The target was a bacterial carbonic anhydrase with the sequence: MDRLYKGIRKFQETRYKQEEAFFKELGKNQSPDVLFFTCSDSRVDPNLITQSKPGELFIVKNVGNIVPPNEPMRKKTCTAAAIEFAVIKLKVTDIVVCGHSDCGALKALWSDEKELSEMPNLKDWVSTASEVKEAVLQHNHDPSYKARIEMTEKKYIVQQLDNLKTYPLIAEAVEEEKLRLHGWYYDISTGMVYAYNPKTNYFEKIECSDRDYHGLCDDPEECEDLT

The starting design was a 90-residue minibinder with the sequence: SRKELVQDALNAIVYFAVYAKPQSKALKEEVAKIVEERLSKLNDEEVKKVLERLARIKSLDVISNEELLKLNKDEFSRFMSDYMNSVINQ

Backbone model:
């Protein structure tokens, strides 16, 4: 705990004082354009990997970067409340589901089910990934454990994007072109981030030229995805 | 509240159409019962609101938006029952 207390003091004495006007303005309201779902994994920091400031991302972290389907038999869920706040109140324009490499929850799914039996809430939470595991077993021609885990991680992100569409206000906003959905895959070991392309059904490297303005590519040929 | 009844019915229909199709027969049957129960609680004006939202979502691919928006409560209930039974039995 002492390390955290020292870190708080350092933030207050350095960055807060250096950017005081920014933080005072931030204290009045927030207006993020992005709802960002990702994993609670300690190695995943949305603001770090996107070089975002406080107030830019509305972040939801949970085990496995899961967006549950909008189940009619369940009410008052954390996910549903976050979606309502982000879409209705904050009027976000983009939703990102960012999964990552070496996902502990998905590795546990490929392990003996006895490991998950000690964690019944986690087992239930990740139970939708069983369909993804089955699909990987049927269509994966590469038998390596690493390849199976990576394919599971990527396919599970796509399942979360599909689950977002079970929320009527998301489905409406997407259909009306007021909201865009993005699936990202963060490779912890390389620092690379890949974006799901629904036209190709592949995760493609996010690249932009040095001349990008506000992160947009001004020449599509210079921002070609590399496989 | 009456707004919650509309939202609850819409949620169940969208969940069936978007998520439940590839799932087990037991899940499809359970959700179908929830849809029917929630539709039975709505009045004609509230059913119209559900139809308008479904048309914007385009979640029901077996009917055109023009045909969908013309349905009254009884017609919509019969349509949903037939649709859901068709999906359950596939």
């Amino acid at each position: 705990m002492d390390r955290l207390y020292k870190g708080i003091r350092k933030f207050q004495e350095t960055r807060y004082k250096q950017e005081e006007a920014f933080f005072k303005e931030l204290g009045k309201n927030q207006s993020p354009d992005v709802l960002f779902f990702t994993c609670s994994d300690s190695r995943v920091d949305p603001n770090l990997i996107t070089q975002s400031k406080p107030g830019e991302l509305f972040i939801v972290k949970n085990v496995g970067n899961i967006v549950p389907p909008n189940e009619p038999m369940r009410k008052k869920t954390c996910t549903a409340a976050a979606i309502e706040f982000a879409v209705i109140k904050l009027k976000v324009t983009d939703i990102v589901v960012c999964g990552h490499s070496d996902c502990g929850a998905l590795k546990a799914l490929w392990s003996d089910e006895k490991e998950l039996s000690e964690m019944p809430n986690l087992k239930d939470w990740v139970s939708t990934a069983s369909e993804v595991k089955e699909a990987v077993l049927q269509h994966n021609h590469d038998p390596s454990y690493k390849a199976r885990i990576e394919m599971t991680e990527k396919k599970y992100i796509v399942q979360q994007l599909d689950n977002l569409k079970t929320y009527p206000l998301i489905a409406e906003a997407v259909e009306e072109e007021k909201l865009r959905l993005h699936g990202w895959y963060y490779d912890i070991s390389t620092g690379m981030v890949y974006a799901y392309n629904p036209k190709t059904n592949y995760f493609e490297k996010i690249e932009c030229s040095d001349r990008d303005y506000h992160g947009l590519c001004d020449d599509p040929e210079e921002c070609e995805d590399l496989t | 509240s009456r707004k919650e009844l509309v939202q609850d019915a819409l949620n169940a229909i969208v969940y069936f159409a978007v998520y439940a199709k590839p799932q087990s027969k037991a899940l499809k049957e359970e959700v179908a019962k929830i849809v029917e129960e929630r539709l039975s609680k709505l009045n004609d004006e509230e059913v119209k609101k559900v139809l308008e939202r479904l048309a914007r979502i385009k979640s029901l691919d077996v009917i055109s938006n023009e045909e969908l928006l013309k349905l009254n409560k009884d017609e919509f209930s019969r349509f949903m029952s037939d649709y859901m039974n068709s999906v359950i039995n596939q």

The site comprised a target loop, running from Pro69 to Lys75, and a helical surface bearing Thr166, Pro168 and several glutamates. The binder's first helix spanned both, its second helix met the loop, and its third faced the glutamates. Structures and binding effects alike were evaluated by computer modelling, not measured. Each step applied two swaps to the parent sequence, the best design up to that point.

The first step tried arginine in place of Ala12 and histidine in place of Tyr19; predicted binding dropped sharply. Both first-helix residues had rested against the target loop, Ala12 on Pro72 and Tyr19 on Pro69. The variant could not be placed reliably on the target. A long, charged arginine may not have fitted where a methyl group had sat, although the histidine could also have contributed.

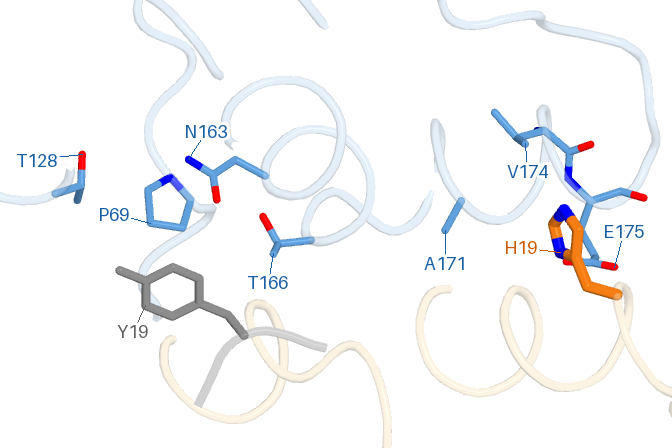
Histidine (orange) in place of Tyr19 (gray), overlaid on the parent's pose, with target residues in blue, including Pro69 and Thr166. Dashes in these pictures mark polar contacts in a single prediction; the description keeps to bonds found in a majority of the models.

Glycine in place of Leu10, with asparagine in place of Arg38, appeared highly detrimental to modelled binding. Leu10 had covered the target's Pro168, while Arg38, on the second helix, had hydrogen-bonded to the backbone of target Pro72. No dependable complex emerged. Glycine offers no side chain and destabilizes helices, which plausibly accounted for some of the loss.

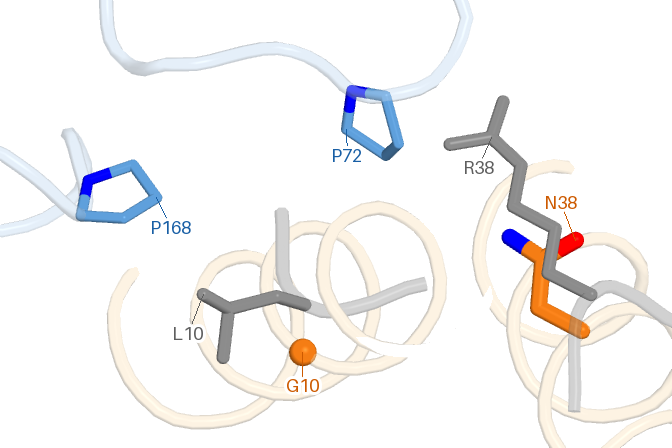
Asparagine in place of Arg38 and glycine in place of Leu10, with target Pro72 and Pro168.

Carrying tryptophan in place of Val31 and tyrosine in place of Arg53, the design was predicted to bind far more weakly than the parent sequence. Val31, on the second helix, had only grazed the target's Pro72 and Met73, whereas Arg53, on the third, had formed a salt bridge with Glu172. Added bulk or lost charge could have been responsible, but the new arrangement was too uncertain to tell.

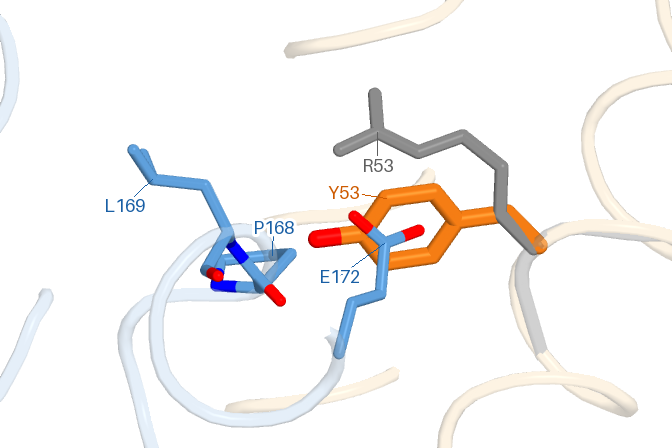
Tyrosine in place of Arg53, overlaid on the parent's pose, with target Pro168, Leu169 and Glu172.

Introducing alanine in place of Asn11 and isoleucine in place of Val31 left a weaker binder in the prediction. Ala11 still touched the target's Pro168 but could not make asparagine's hydrogen bond to Asn70. Since the binder's Ile31 remained as peripheral as the valine, the missing bond was the likelier cause.

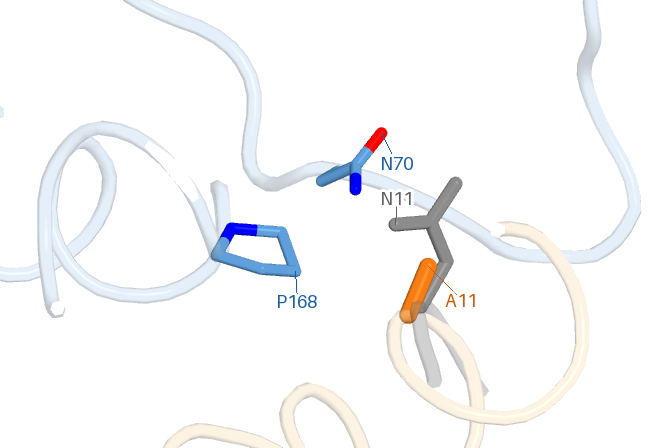
Alanine in place of Asn11, with target Asn70 and Pro168.

A variant with glutamate in place of Leu10 and asparagine in place of Arg38 fell far short of the parent sequence in computed binding. It found no convincing position, so the former contacts with target Pro168 and Pro72 could not be traced. A carboxylate would be a poor partner for the nonpolar ring of Pro168, though the accompanying swap again prevented a firm attribution.

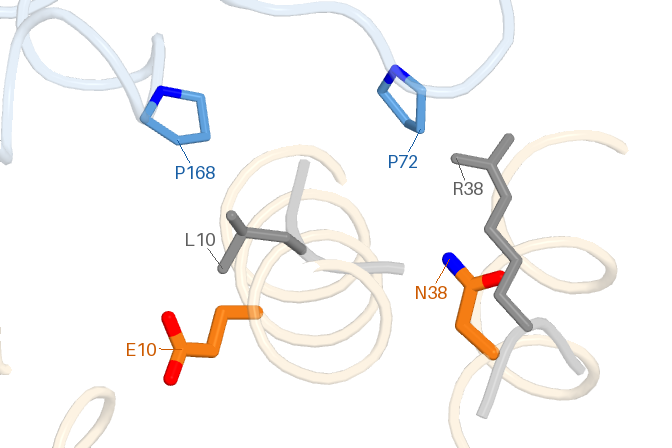
Asparagine in place of Arg38 and glutamate in place of Leu10, with target Pro72 and Pro168.

According to the model, aspartate in place of Asn11 and lysine in place of Pro22 increased binding. Asp11 kept the hydrogen bond to target Asn70 and the packing against Pro168, and binder position 22 made no lasting contact before or after. The contacts therefore did not explain the gain, though removing a proline might have eased the end of the first helix. Both swaps were carried forward.

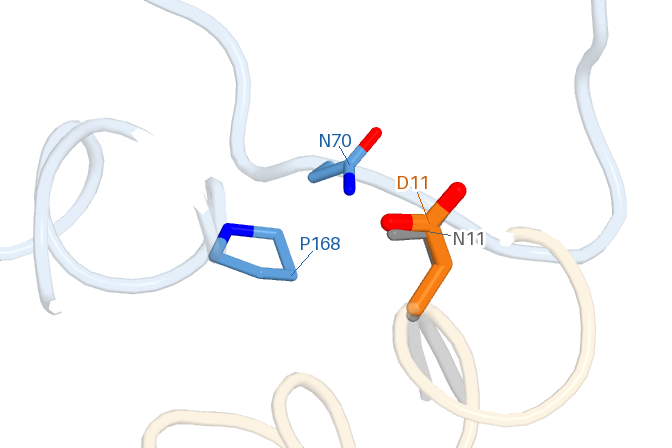
Aspartate in place of Asn11, with target Asn70 and Pro168.

The next step tried threonine in place of Leu10 and tryptophan in place of Glu30; modelled binding fell steeply. Thr10 still met the target's Pro168, and Trp30, on the second helix, settled against Met73. Elsewhere, the binder's Lys58 lost its salt bridge to target Glu175, which instead hydrogen-bonded to binder Ser59. The new contacts apparently did not offset that loss or the smaller, more polar side chain at position 10.

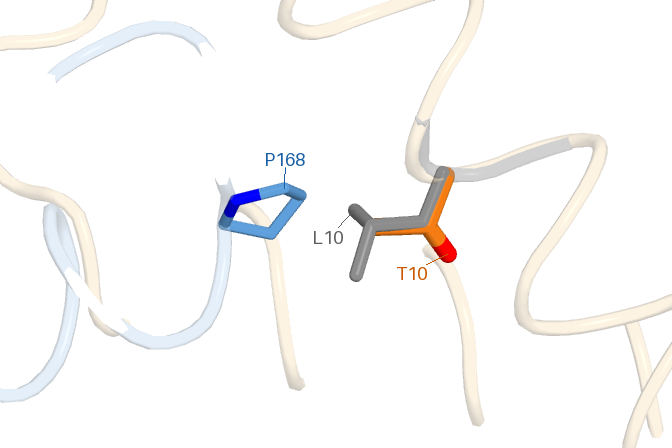
Threonine in place of Leu10, with target Pro168.

Arginine in place of Tyr15, with glutamate in place of Gln23, appeared very damaging to predicted binding. Tyr15 had lain along the target loop from Pro69 to Pro72, and Gln23, in a binder loop, had brushed target Glu131. No trustworthy pose was obtained. Losing the flat aromatic ring and bringing an acid near Glu131 were both plausible penalties.

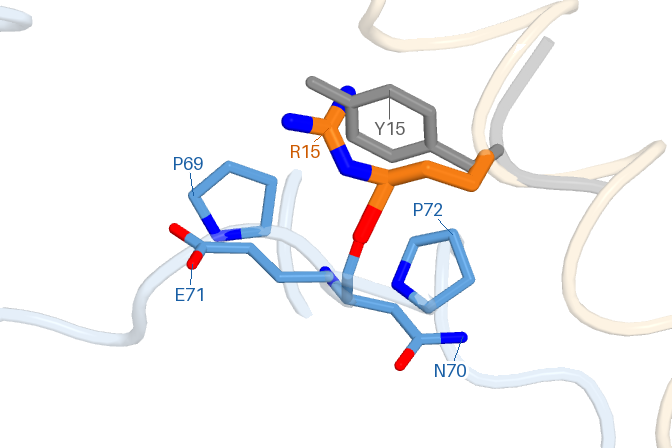
Arginine in place of Tyr15, with target Pro69, Asn70, Glu71 and Pro72.

With serine in place of Ala12 and asparagine in place of Tyr15, the design was expected to bind much more weakly than the parent sequence. Both new residues touched the target's Pro72, and Asn15 hydrogen-bonded to the backbone of Asn70, but the packing across Pro69 to Glu71 disappeared. This suggested that a polar bond could not replace broad coverage of the loop.

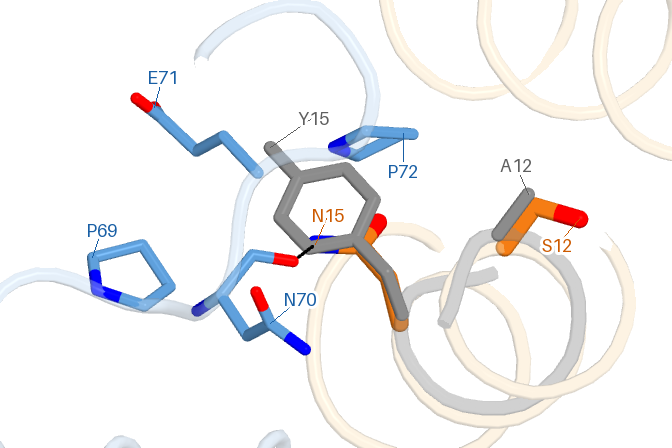
Asparagine in place of Tyr15 and serine in place of Ala12, with target Pro69 to Pro72.

Restoring proline in place of Lys22, alongside glutamine in place of Arg78, left the binder weaker in the model. Neither position, on the first and fifth helices respectively, engaged the target consistently, yet the binder's Arg56 lost its salt bridge to target Glu176. The effect was presumably indirect, perhaps through helix geometry or reduced positive charge.

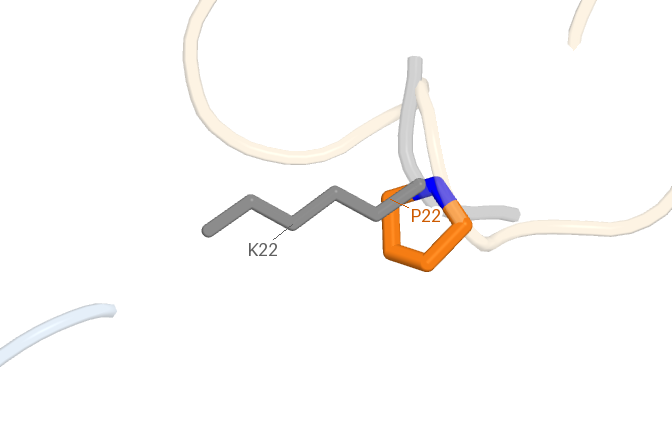
Proline in place of Lys22, with no target residue near enough to be drawn.

The binder carrying lysine in place of Gln23 and valine in place of Ser59 outperformed the parent sequence in predicted binding. Where glutamine had scarcely reached the target's Glu131, Lys23 formed a salt bridge with it. Position 59, in another binder loop, stayed without a stable contact. The new charge pair was the more likely source of the gain, and both swaps were retained.

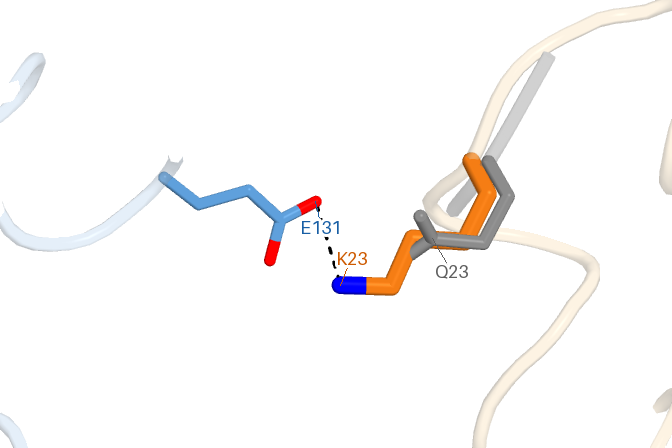
Lysine in place of Gln23, with target Glu131.

In the model, glutamate in place of both Asp8 and Lys58 decreased binding. Glu8, on the first helix, lost aspartate's salt bridge to target Lys75 despite having the same charge, suggesting that length mattered. Glu58, in the loop after the third helix, turned an attraction to target Glu175 into a close approach of like charges.

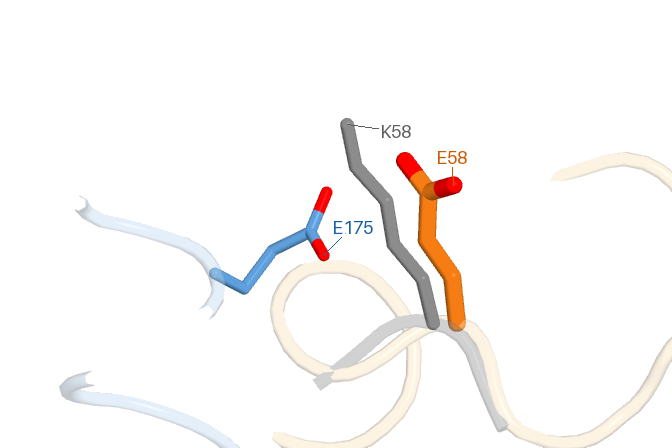
Glutamate in place of Lys58, with target Glu175.

Isoleucine in place of Tyr15 was tried with histidine in place of Arg56; computed binding dropped greatly. The variant had no well-defined placement. Branched isoleucine probably could not cover the target loop as a ring did, and the shorter, largely neutral histidine was unlikely to reproduce the third-helix arginine's salt bridges to target Glu172 and Glu176.

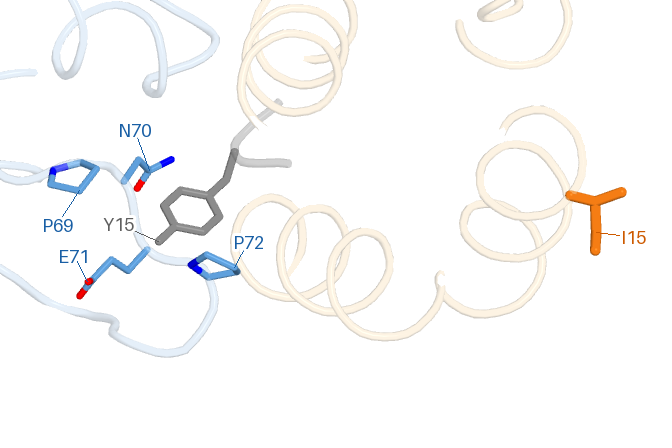
Isoleucine in place of Tyr15, overlaid on the parent's pose, with target Pro69 to Pro72.

Methionine in place of Leu10, with aspartate in place of Ala12, appeared strongly unfavorable for modelled binding. Packing against target Pro168 and Pro72 persisted, and the binder's Asp11 and Asp12 both gained salt bridges to target Lys75, while its Arg38 disengaged from Pro72. The contacts did not readily explain so large a loss. A charge pressed against Pro72, or a poorer fit of flexible methionine, may have been costly.

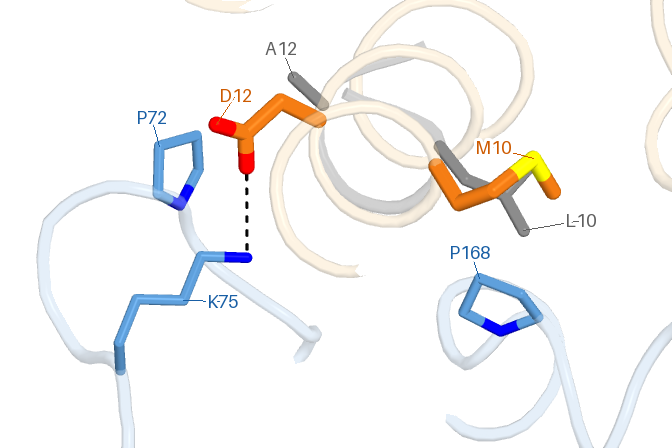
Aspartate in place of Ala12 and methionine in place of Leu10, with target Pro72, Lys75 and Pro168.

Bearing glutamate in place of both Lys23 and Arg53, the design was predicted to be a far weaker binder than the parent sequence. The original residues had paired with target Glu131 and Glu172, respectively. Reversing both charges probably made those attractions repulsive, although no reliable structure was available to confirm it.

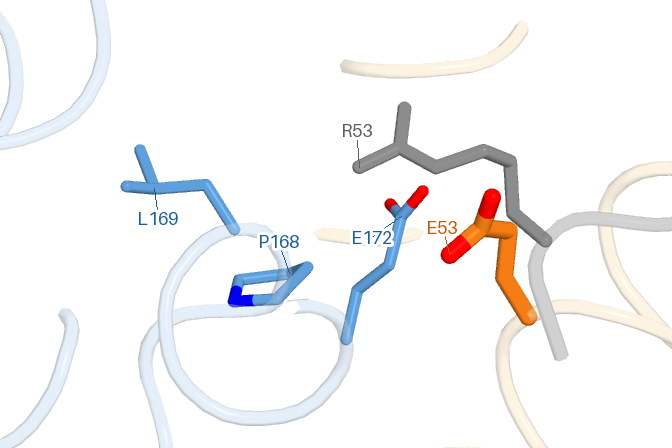
Glutamate in place of Arg53, with target Pro168, Leu169 and Glu172.

Putting leucine in place of Arg53 and histidine in place of Arg56 gave weaker predicted binding. Leu53 had no persistent contact, and the binder's Ile57 left target Pro168. His56 lay against target Glu172 and Glu176 and hydrogen-bonded to the latter, but this seemingly did not compensate for the arginines' salt bridges.

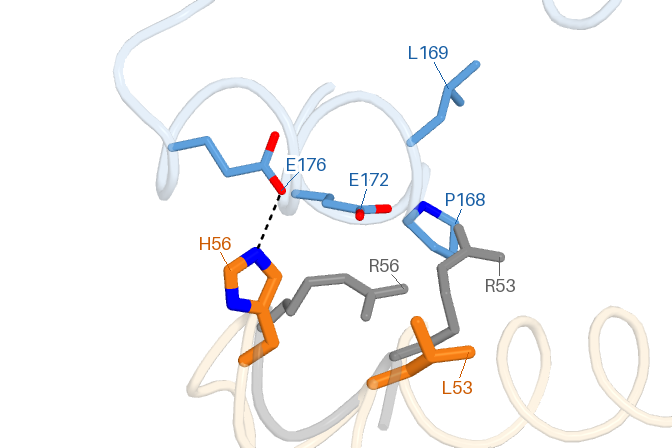
Histidine in place of Arg56 and leucine in place of Arg53, with target Pro168, Leu169, Glu172 and Glu176.

A variant with phenylalanine in place of Tyr15 and leucine in place of Arg38 roughly matched the parent sequence in modelled binding and was not adopted. Phe15 covered the same target loop and also reached Thr166, suggesting that the ring mattered more than the hydroxyl. Leu38 gave up arginine's hold on target Pro72, although a new salt bridge from binder Asp11 to target Lys75 may have compensated.

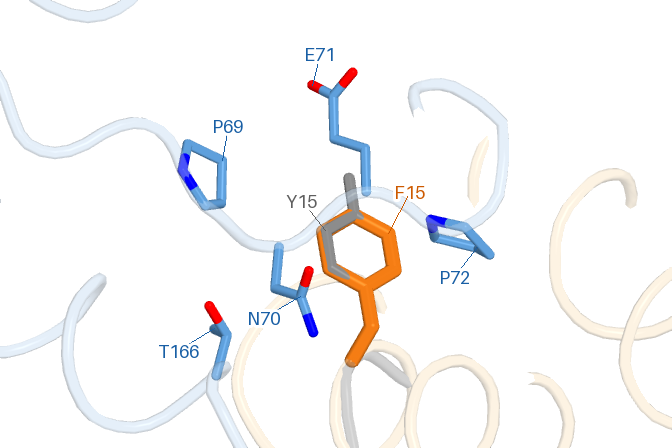
Phenylalanine in place of Tyr15, with target Pro69 to Pro72 and Thr166.

According to the model, lysine in place of Ile34 and glutamate in place of Arg38 left binding about unchanged, and neither swap was kept. On the second helix, Lys34 retained contact with target Pro72 but not Met73. Glu38 lost the bond to Pro72, but arginine's charge no longer sat near target Lys75, which again paired with binder Asp11. These effects may have cancelled.

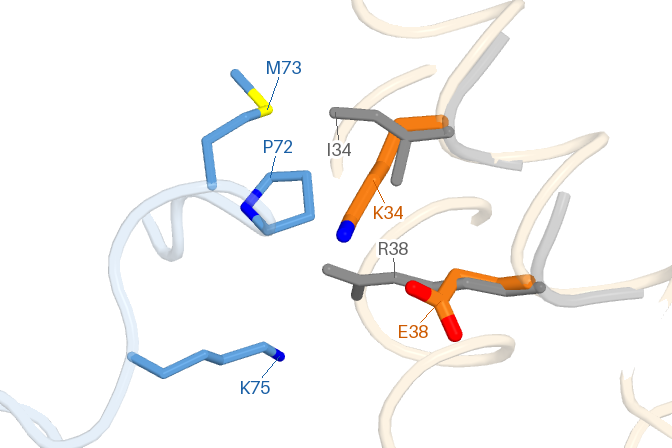
Lysine in place of Ile34 and glutamate in place of Arg38, with target Pro72, Met73 and Lys75.

The best design combined Asp11, Lys22, Lys23 and Val59. It had a confidently modelled interface and was predicted to bind far better than the starting design. Its sequence was: SRKELVQDALDAIVYFAVYAKKKSKALKEEVAKIVEERLSKLNDEEVKKVLERLARIKVLDVISNEELLKLNKDEFSRFMSDYMNSVINQ

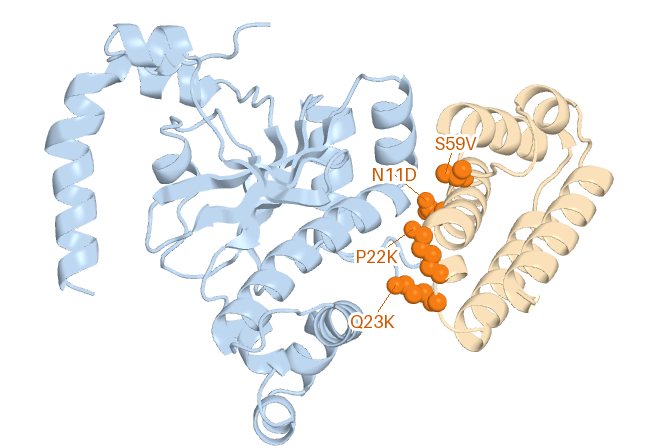
The final complex, with the target in pale blue, the binder in pale orange and the side chains that differ from the start as orange spheres.

Because the swaps came in pairs, preferences at single positions remained inferences. On the binder's first helix, the predictions favored close packing around the target's prolines: leucine at 10 against Pro168, a small alanine at 12 against Pro72, and an aromatic ring at 15 along the loop. Beside these, they favored a hydrogen-bonding side chain at 11 for target Asn70 and aspartate at 8 for Lys75. The target's glutamates were best met by positive charges, with binder Lys23 facing Glu131, Arg53 and Arg56 facing the Glu172 and Glu176 patch, and Lys58 facing Glu175. Binder positions 34 and 38 seemed more tolerant. The predictions argued against losing the ring at 15, replacing the leucine at 10, adding bulk or polarity at 12, and setting acids opposite the target's glutamates.